A binder for this site must cover a patch of exposed aromatic rings on a β-sheet while also accommodating the lysines, arginine and free backbone groups around it. The target is a cold shock domain-containing protein from a Desulfobacteraceae bacterium, and the starting design is a helical minibinder of 84 residues. All structures and outcomes here come from computational prediction rather than measurement, and real binding may differ.

Target sequence: MMKGTVDSYSEQKGFGFIKQDDGEKTFFYRTSINMSGYRTLNIGDRVRFELKASVRGPEAIEVTKI

Starting binder sequence: MSKKEKKFLKKKVEKFFQKYFQKFEFKYLEALMELGPKGSPEEEAKAFKKYFKEFLKEIIKFLKKQPKEDRKEELEMLIKLFLQ

Here is the predicted structure of the unmutated complex.
């Protein structure tokens, strides 16, 4: 489990970036936002998340507003 | 090429693909974010072509470092990974 801050997010494009507390950026898809109702985040939101390893590289999943 | 040799090549190709495809995808997505909600399809396509060209250059470098007899199989593996 990792923590970070939403660096950018585009609802229209369906993805955003998280700046991890260790300073690295990773991207996440809107579909990976873990919340009930309408999935959205704001720049500056604190989040916890997991890194999913894959052939395409890591992405943030289970992105949950703290 | 034997099944054992194919398995070894597959792992090497997947490691390369993971590293350099992620780099391409990250740069492309950052470019899309910079364009904002009003970025045109033409601008998005231009960003894709730019960073995909960088990825293709890395593929060429990777393949040239491989024995010539392996290159066709490795290229086919790369194409399959890209299209999935």
């Amino acid at each position: 489990m990792m923590k970070g801050t939403v660096d950018s997010y585009s609802e229209q494009k369906g993805f955003g970036f998280i700046k991890q507390d260790d300073g690295e950026k990773t991207f996440f898809y809107r579909t990976s936002i873990n919340m009930s109702g309408y999935r959205t985040l704001n720049i500056g939101d604190r989040v916890r998340f997991e890194l999913k390893a894959s052939v395409r590289g890591p992405e943030a999943i289970e992105v949950t507003k703290i | 090429m034997s099944k054992k040799e194919k398995k070894f090549l597959k792992k090497k190709v997947e490691k390369f693909f993971q590293k350099y495809f992620q780099k391409f995808e990250f740069k492309y997505l950052e470019a899309l974010m910079e364009l904002g909600p009003k970025g045109s399809p033409e601008e998005e396509a231009k960003a894709f072509k730019k960073y995909f060209k960088e990825f293709l250059k890395e593929i060429i470098k990777f393949l040239k470092k491989q024995p010539k007899e392996d290159r066709k199989e490795e290229l086919e593996m790369l194409i399959k990974l890209f299209l999935q």

The binder's first helix initially lies across target F15, F17 and F27. The following loop and second helix reach target K13, while the first helix and the C-terminal end meet the target loop from S54 to P58. Substitutions always refer to the binder, and each variant is compared with its parent, the best design up to that point.

F26→Y + E30→P alters two first-helix residues: F26 rests against target F17, K25, T26 and F27, while E30 touches target F17 and forms a salt bridge with K25. Predicted affinity is lower, and no reliable binding mode emerges. Proline removes the charge and probably distorts the helix, although the tyrosine hydroxyl may also contribute.

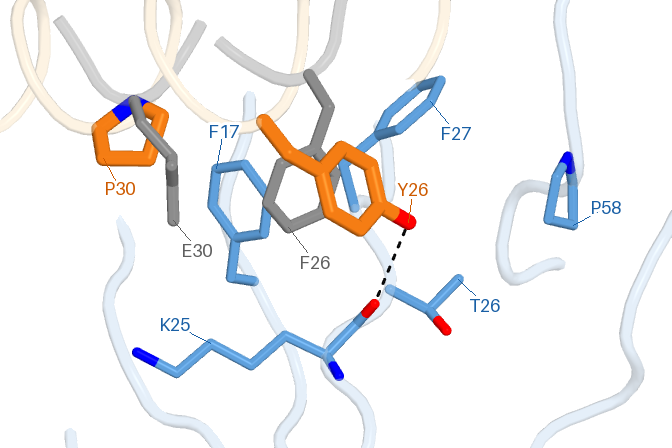
F26→Y + E30→P beside target F17, K25 and F27, with old side chains gray, new ones orange and target residues blue. Only one of the repeated predictions is pictured each time, with dashes for its possible hydrogen bonds; a bond that most other predictions lack is treated as absent in the text.

In F17→L + Q22→L + F26→N, the first two residues originally touch target V55 and G57/P58, respectively, and F26 covers the aromatic patch. The modelled interaction gets much weaker, leaving the binder's placement uncertain. A small, polar asparagine is plausibly a poor replacement for a ring among phenylalanines.

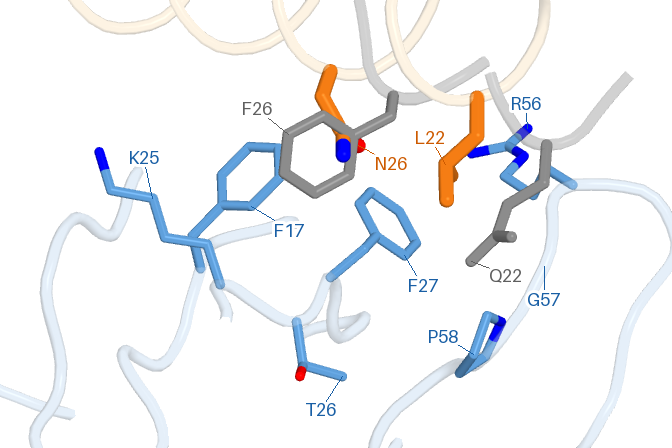
F26→N and Q22→L near target F17, F27, G57 and P58.

F17→I + L29→I + G36→A involves the contact with target V55, a leucine seated on all three target phenylalanines, and a loop glycine whose backbone hydrogen-bonds to target K13. The combination is predicted to be strongly deleterious. No dependable complex is obtained, but β-branching may disfavor the helix, and alanine may restrict the loop.

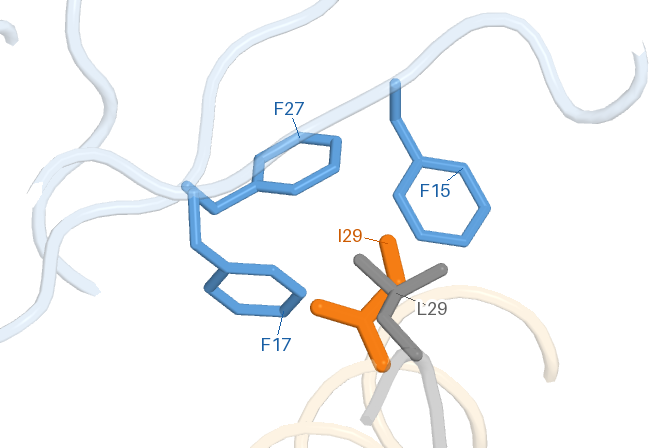
L29→I against target F15, F17 and F27.

F26→L + L29→Y + E30→R replaces two residues on the aromatic patch together with the acidic partner of target K25. It is predicted to impair binding, and the new contacts cannot be assigned. Arginine would face a like charge, while exchanging ring and aliphatic shapes may spoil the fit to the sheet.

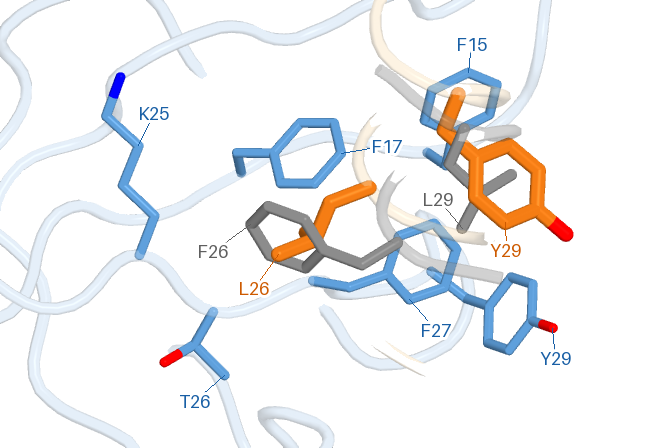
L29→Y and F26→L over target F15, F17 and F27.

With F17→L + L32→G + Q84→S, the affected contacts lie toward the edges: binder F17 meets target V55, L32 meets target K13 and F15, and the Q84 backbone bonds to target R56. Predicted affinity is far lower, with no settled pose. Glycine probably both loosens the first helix and leaves target F15 less covered.

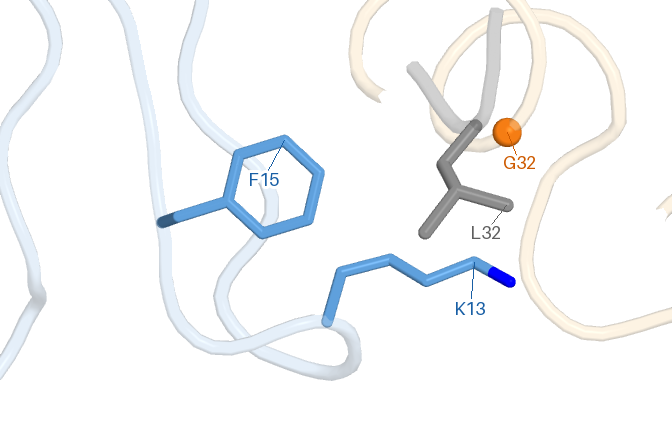
L32→G next to target K13 and F15.

F17→Y + F82→Y + Q84→F changes the same partners of target V55 and R56, plus a third-helix phenylalanine that only grazes R56. These substitutions are predicted to be very damaging. The binder has no well-defined position, and the few original contacts do not explain so large a loss.

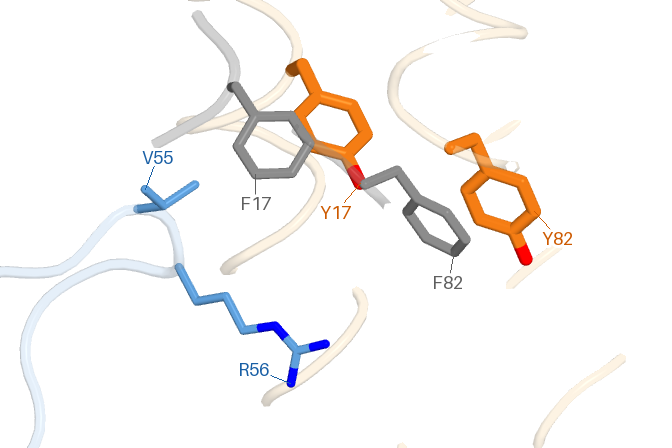
F17→Y and F82→Y around target V55 and R56.

F17→R + Q22→F + F82→L also faces that target loop, where the parent residues contact V55, G57/P58 and, marginally, R56. The modelled interaction gets weaker. Without a trustworthy structure, repulsion between the added arginine and target R56 remains just one possible cause.

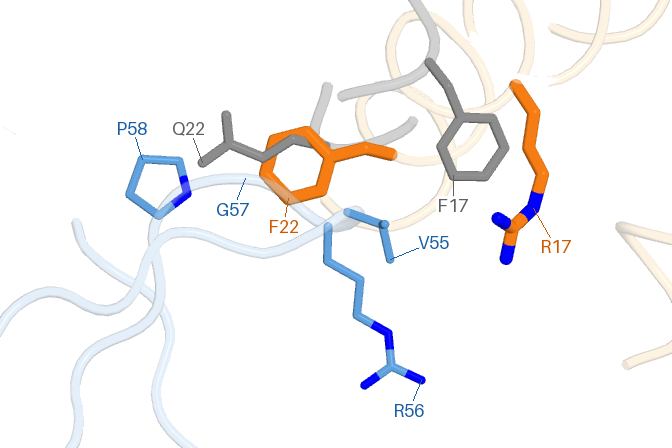
Q22→F and F17→R along target V55 to P58.

Q18→S + L32→A + E44→D shortens three side chains. Q18 touches target V55 and hydrogen-bonds to the S54 backbone, L32 lies on target K13 and F15, and E44 in the second helix pairs with K13. The variant is predicted to improve binding and becomes the parent. S18 keeps the V55 contact without the S54 bond, A32 still touches F15 and bonds through its backbone to K13, and D44 preserves the salt bridge. Binder P37 and L81 gain backbone hydrogen bonds to target S10 and R56, respectively. Smaller side chains may let the binder settle closer, though none can be credited individually.

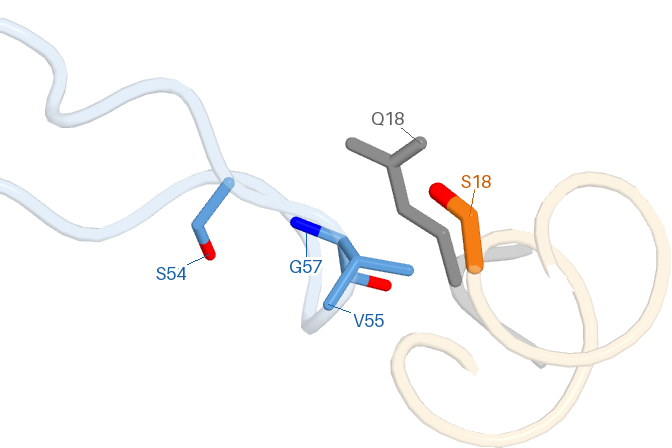
Q18→S beside target S54, V55 and G57.

In this parent, L29→V + E30→Q + L35→Q alters the leucine on the aromatic patch, the salt bridge to target K25, and a residue that scarcely reaches target K13. Predicted affinity is much lower, and the docking is unresolved. Valine may be too short to span the rings, and glutamine cannot supply the complementary charge.

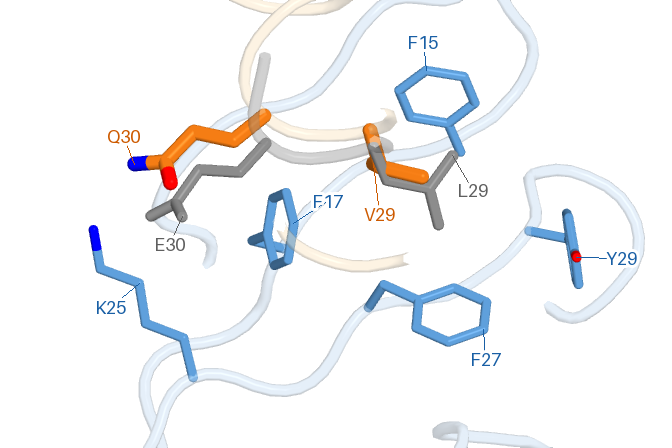
L29→V and E30→Q facing target F15, F17, K25 and F27.

M33→Y + P37→D concerns the end of the first helix and the adjoining loop. M33 lies across target S8, Y9, S10 and F15, while P37 touches and hydrogen-bonds to S10. The pair is predicted to impair binding severely, yielding no credible arrangement. A rigid ring may not follow this surface as methionine does, and losing proline may relax the loop.

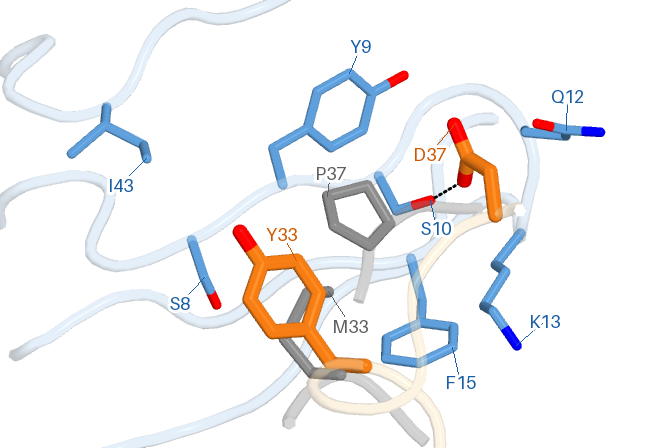
M33→Y + P37→D near target S8, Y9, S10 and F15.

P37→Y + L81→F + L83→P replaces that proline at target S10 and two third-helix leucines: L81 contacts target V55 and bonds to R56, which L83 merely brushes. The modelled interaction gets far weaker. Its geometry is uncertain, but added bulk or a proline disrupting the helix end could displace the backbone hydrogen bonds.

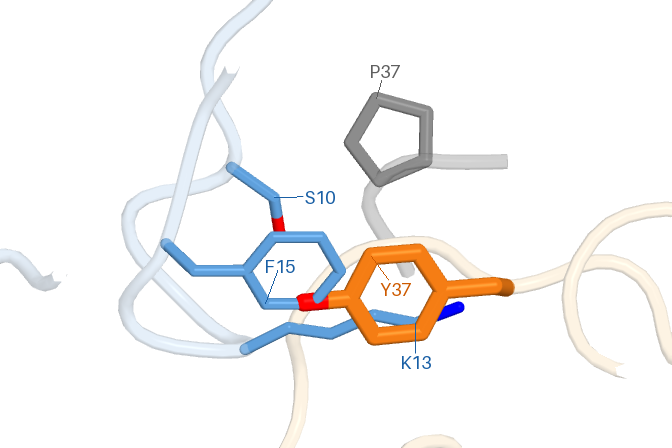
P37→Y near target S10, K13 and F15, with the variant overlaid on the earlier design's pose.

S18→L + Q22→L + F26→W makes the first helix more hydrophobic where it meets target V55, G57/P58 and F17/K25, respectively. The change is predicted to be highly deleterious, and no clear interface results. Tryptophan may be too large here, and extra nonpolar surface is unlikely to help unless its shape fits.

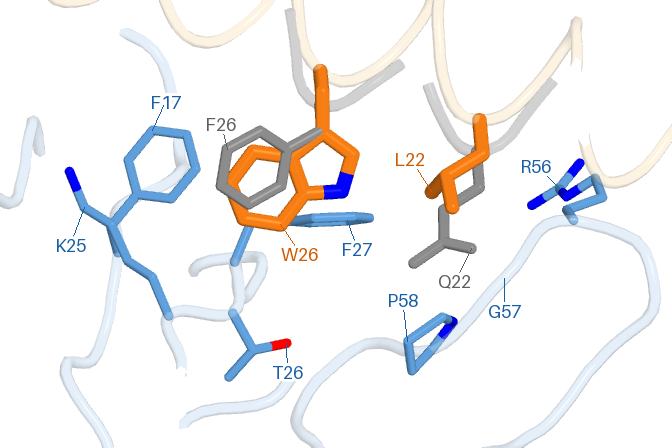
F26→W and Q22→L beside target F17, K25, G57 and P58.

F21→W + E25→L + G39→E changes a ring resting on target R56, a glutamate that touches target F27 and hydrogen-bonds to Y29 near the like-charged E59, and a loop glycine at the fringe of target K13. The set is predicted to be neutral, so the parent is retained. W21 and L25 keep the packing on R56 and F27, but the Y29 bond disappears. New hydrogen bonds join the E39 backbone to target Q12, binder Q22 to the target P58 backbone, and binder S40 to target K13. These gains and the relief of charge repulsion may offset the loss.

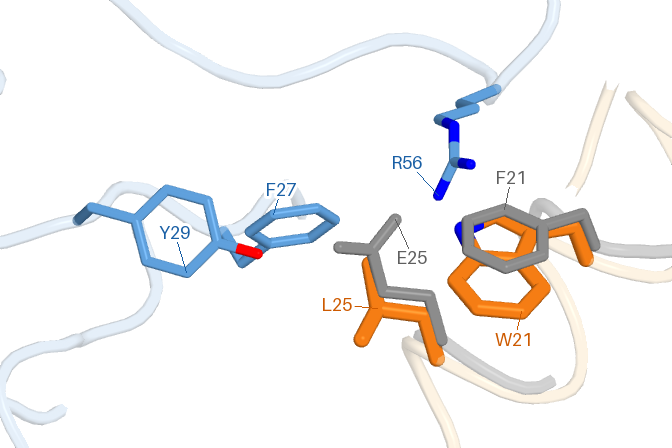
E25→L and F21→W with target F27, Y29 and R56.

L29→M + A32→L + L83→E affects the leucine on the aromatic patch, the alanine against target K13 and F15, and a marginal contact with target R56. Predicted affinity is sharply lower, with no reliable pose to inspect. Restoring leucine at position 32 may prevent a close approach, although methionine could also fit the rings less well.

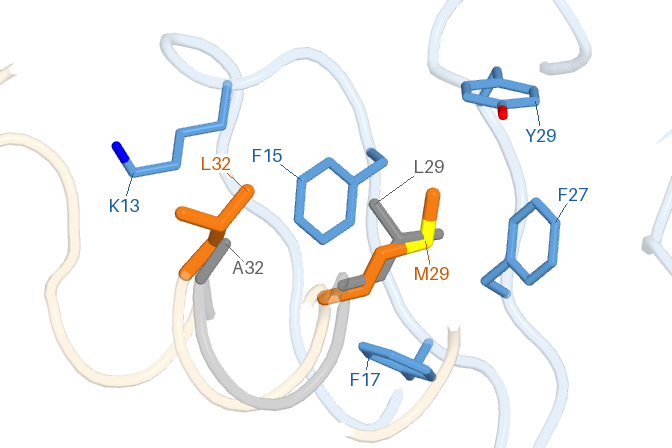
L29→M and A32→L over target K13, F15, F17 and F27.

F21→Y + Q22→H modifies neighbors that lie against target R56 and G57/P58, respectively. The modelled interaction gets much stronger, and both substitutions pass into the new parent. Y21 stays on R56, while H22 retains G57 and P58, reaches target F27 and hydrogen-bonds to the P58 backbone. Binder L29 also gains contact with target Y29, although S18 packing on target V55 and the L81 bond to target R56 are lost. Histidine plausibly suits this junction of sheet and loop by offering both a flat ring and a polar nitrogen, but its effect is not separated from that of tyrosine.

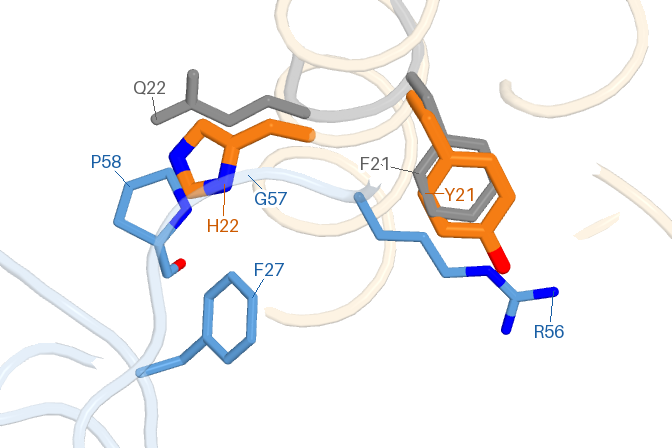
F21→Y + Q22→H beside target F27, R56, G57 and P58.

F17→W + Q84→M replaces a ring that now only skims target V55 and R56, and the terminal residue whose backbone bonds to R56. The variant is predicted to be damaging. W17 and S18 both contact V55 and M84 keeps the terminal bond, but binder F82 loses a backbone hydrogen bond to R56. The larger ring may shift the third helix, costing more than the added packing returns.

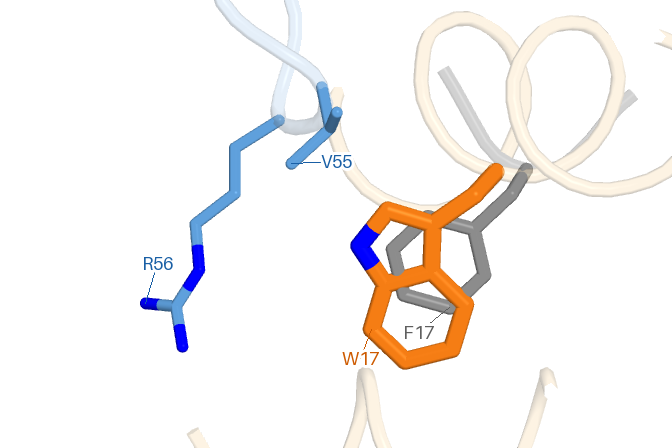
F17→W next to target V55 and R56.

In E30→M + F82→K, the glutamate originally touches target F17 and pairs with K25, while the F82 backbone bonds to target R56. Predicted affinity is far lower, and the complex is poorly defined. Electrostatics offers a likely reason, since an acid is removed and a base added opposite positively charged target residues.

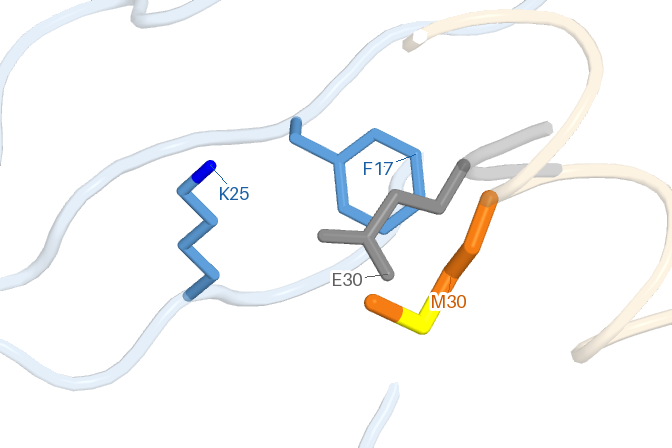
E30→M facing target F17 and K25.

E25→K + A32→L + D44→E reverses the charge beside target F27, Y29 and E59, and restores the starting side chains at two contacts with target K13. It is predicted to impair binding greatly. Binder K25 still touches F27 but makes no bond to Y29; L32 hardly reaches target K13 or F15, while E44 keeps the salt bridge. Binder H22 loses its bond to target P58, and binder F26 and L29 lose target F27 and Y29, respectively. New bonds from Y21 and L81 to target R56, and S18 packing on target V55, apparently cannot compensate. The pattern suggests a helix displaced from the sheet.

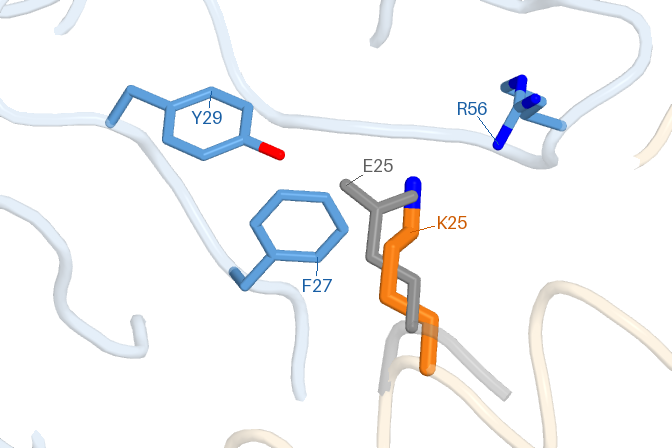
E25→K near target F27, Y29 and R56.

Y20→D + A32→L + M33→Y changes a first-helix residue with no consistent target contact, the alanine at target K13 and F15, and the methionine spanning target S8 to S10 and F15. The modelled interaction gets much weaker, and no convincing orientation is found. Two larger neighbors may crowd F15, while aspartate could destabilize the helix.

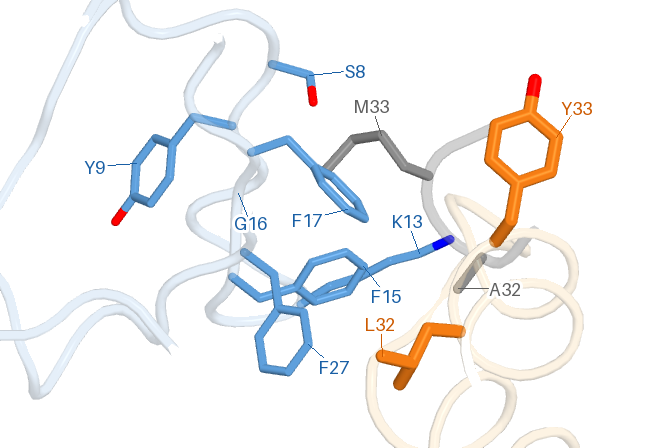
M33→Y and A32→L near target S8, Y9, K13 and F15, with the variant overlaid on the earlier design's pose.

The best design overall carries Q18→S + F21→Y + Q22→H + L32→A + E44→D. Its predicted affinity is much higher than that of the starting binder, and its interface is modelled with confidence.

Final binder sequence: MSKKEKKFLKKKVEKFFSKYYHKFEFKYLEAAMELGPKGSPEEDAKAFKKYFKEFLKEIIKFLKKQPKEDRKEELEMLIKLFLQ

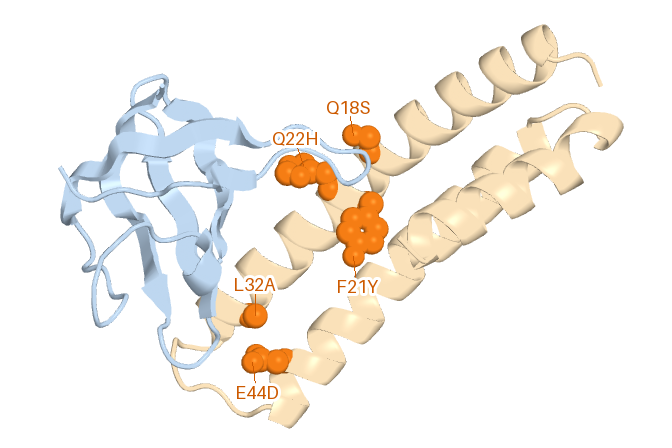
The whole final complex, with the target pale blue, the binder pale orange and side chains that differ from the start as orange spheres.

For this target, the predictions favor a helix that lays closely fitting hydrophobic side chains on the sheet: binder F26 and L29 over the target phenylalanines, and a flexible M33 toward target S8 to S10. Acidic binder residues border this core, with E30 pairing with target K25, D44 with target K13, and E25 hydrogen-bonding to target Y29, although leucine at position 25 is predicted to be tolerated in one combination. Polar rings are favored at positions 21 and 22, where tyrosine rests on target R56 and histidine links target F27 to P58. Small residues at positions 18 and 32 accompany backbone hydrogen bonds to target V55 and K13. Further backbone bonds secure the edges, from binder G36 and P37 to target K13 and S10, and from binder F82 and Q84 to target R56.

The predictions disfavor combinations that reshape the hydrophobic core, remove the acid at position 30, restore bulk at position 32, put proline or glycine into a helix, or replace binder F17 despite its slight contact. Because every variant carries several substitutions, these preferences are better supported as a pattern than as rules for single residues.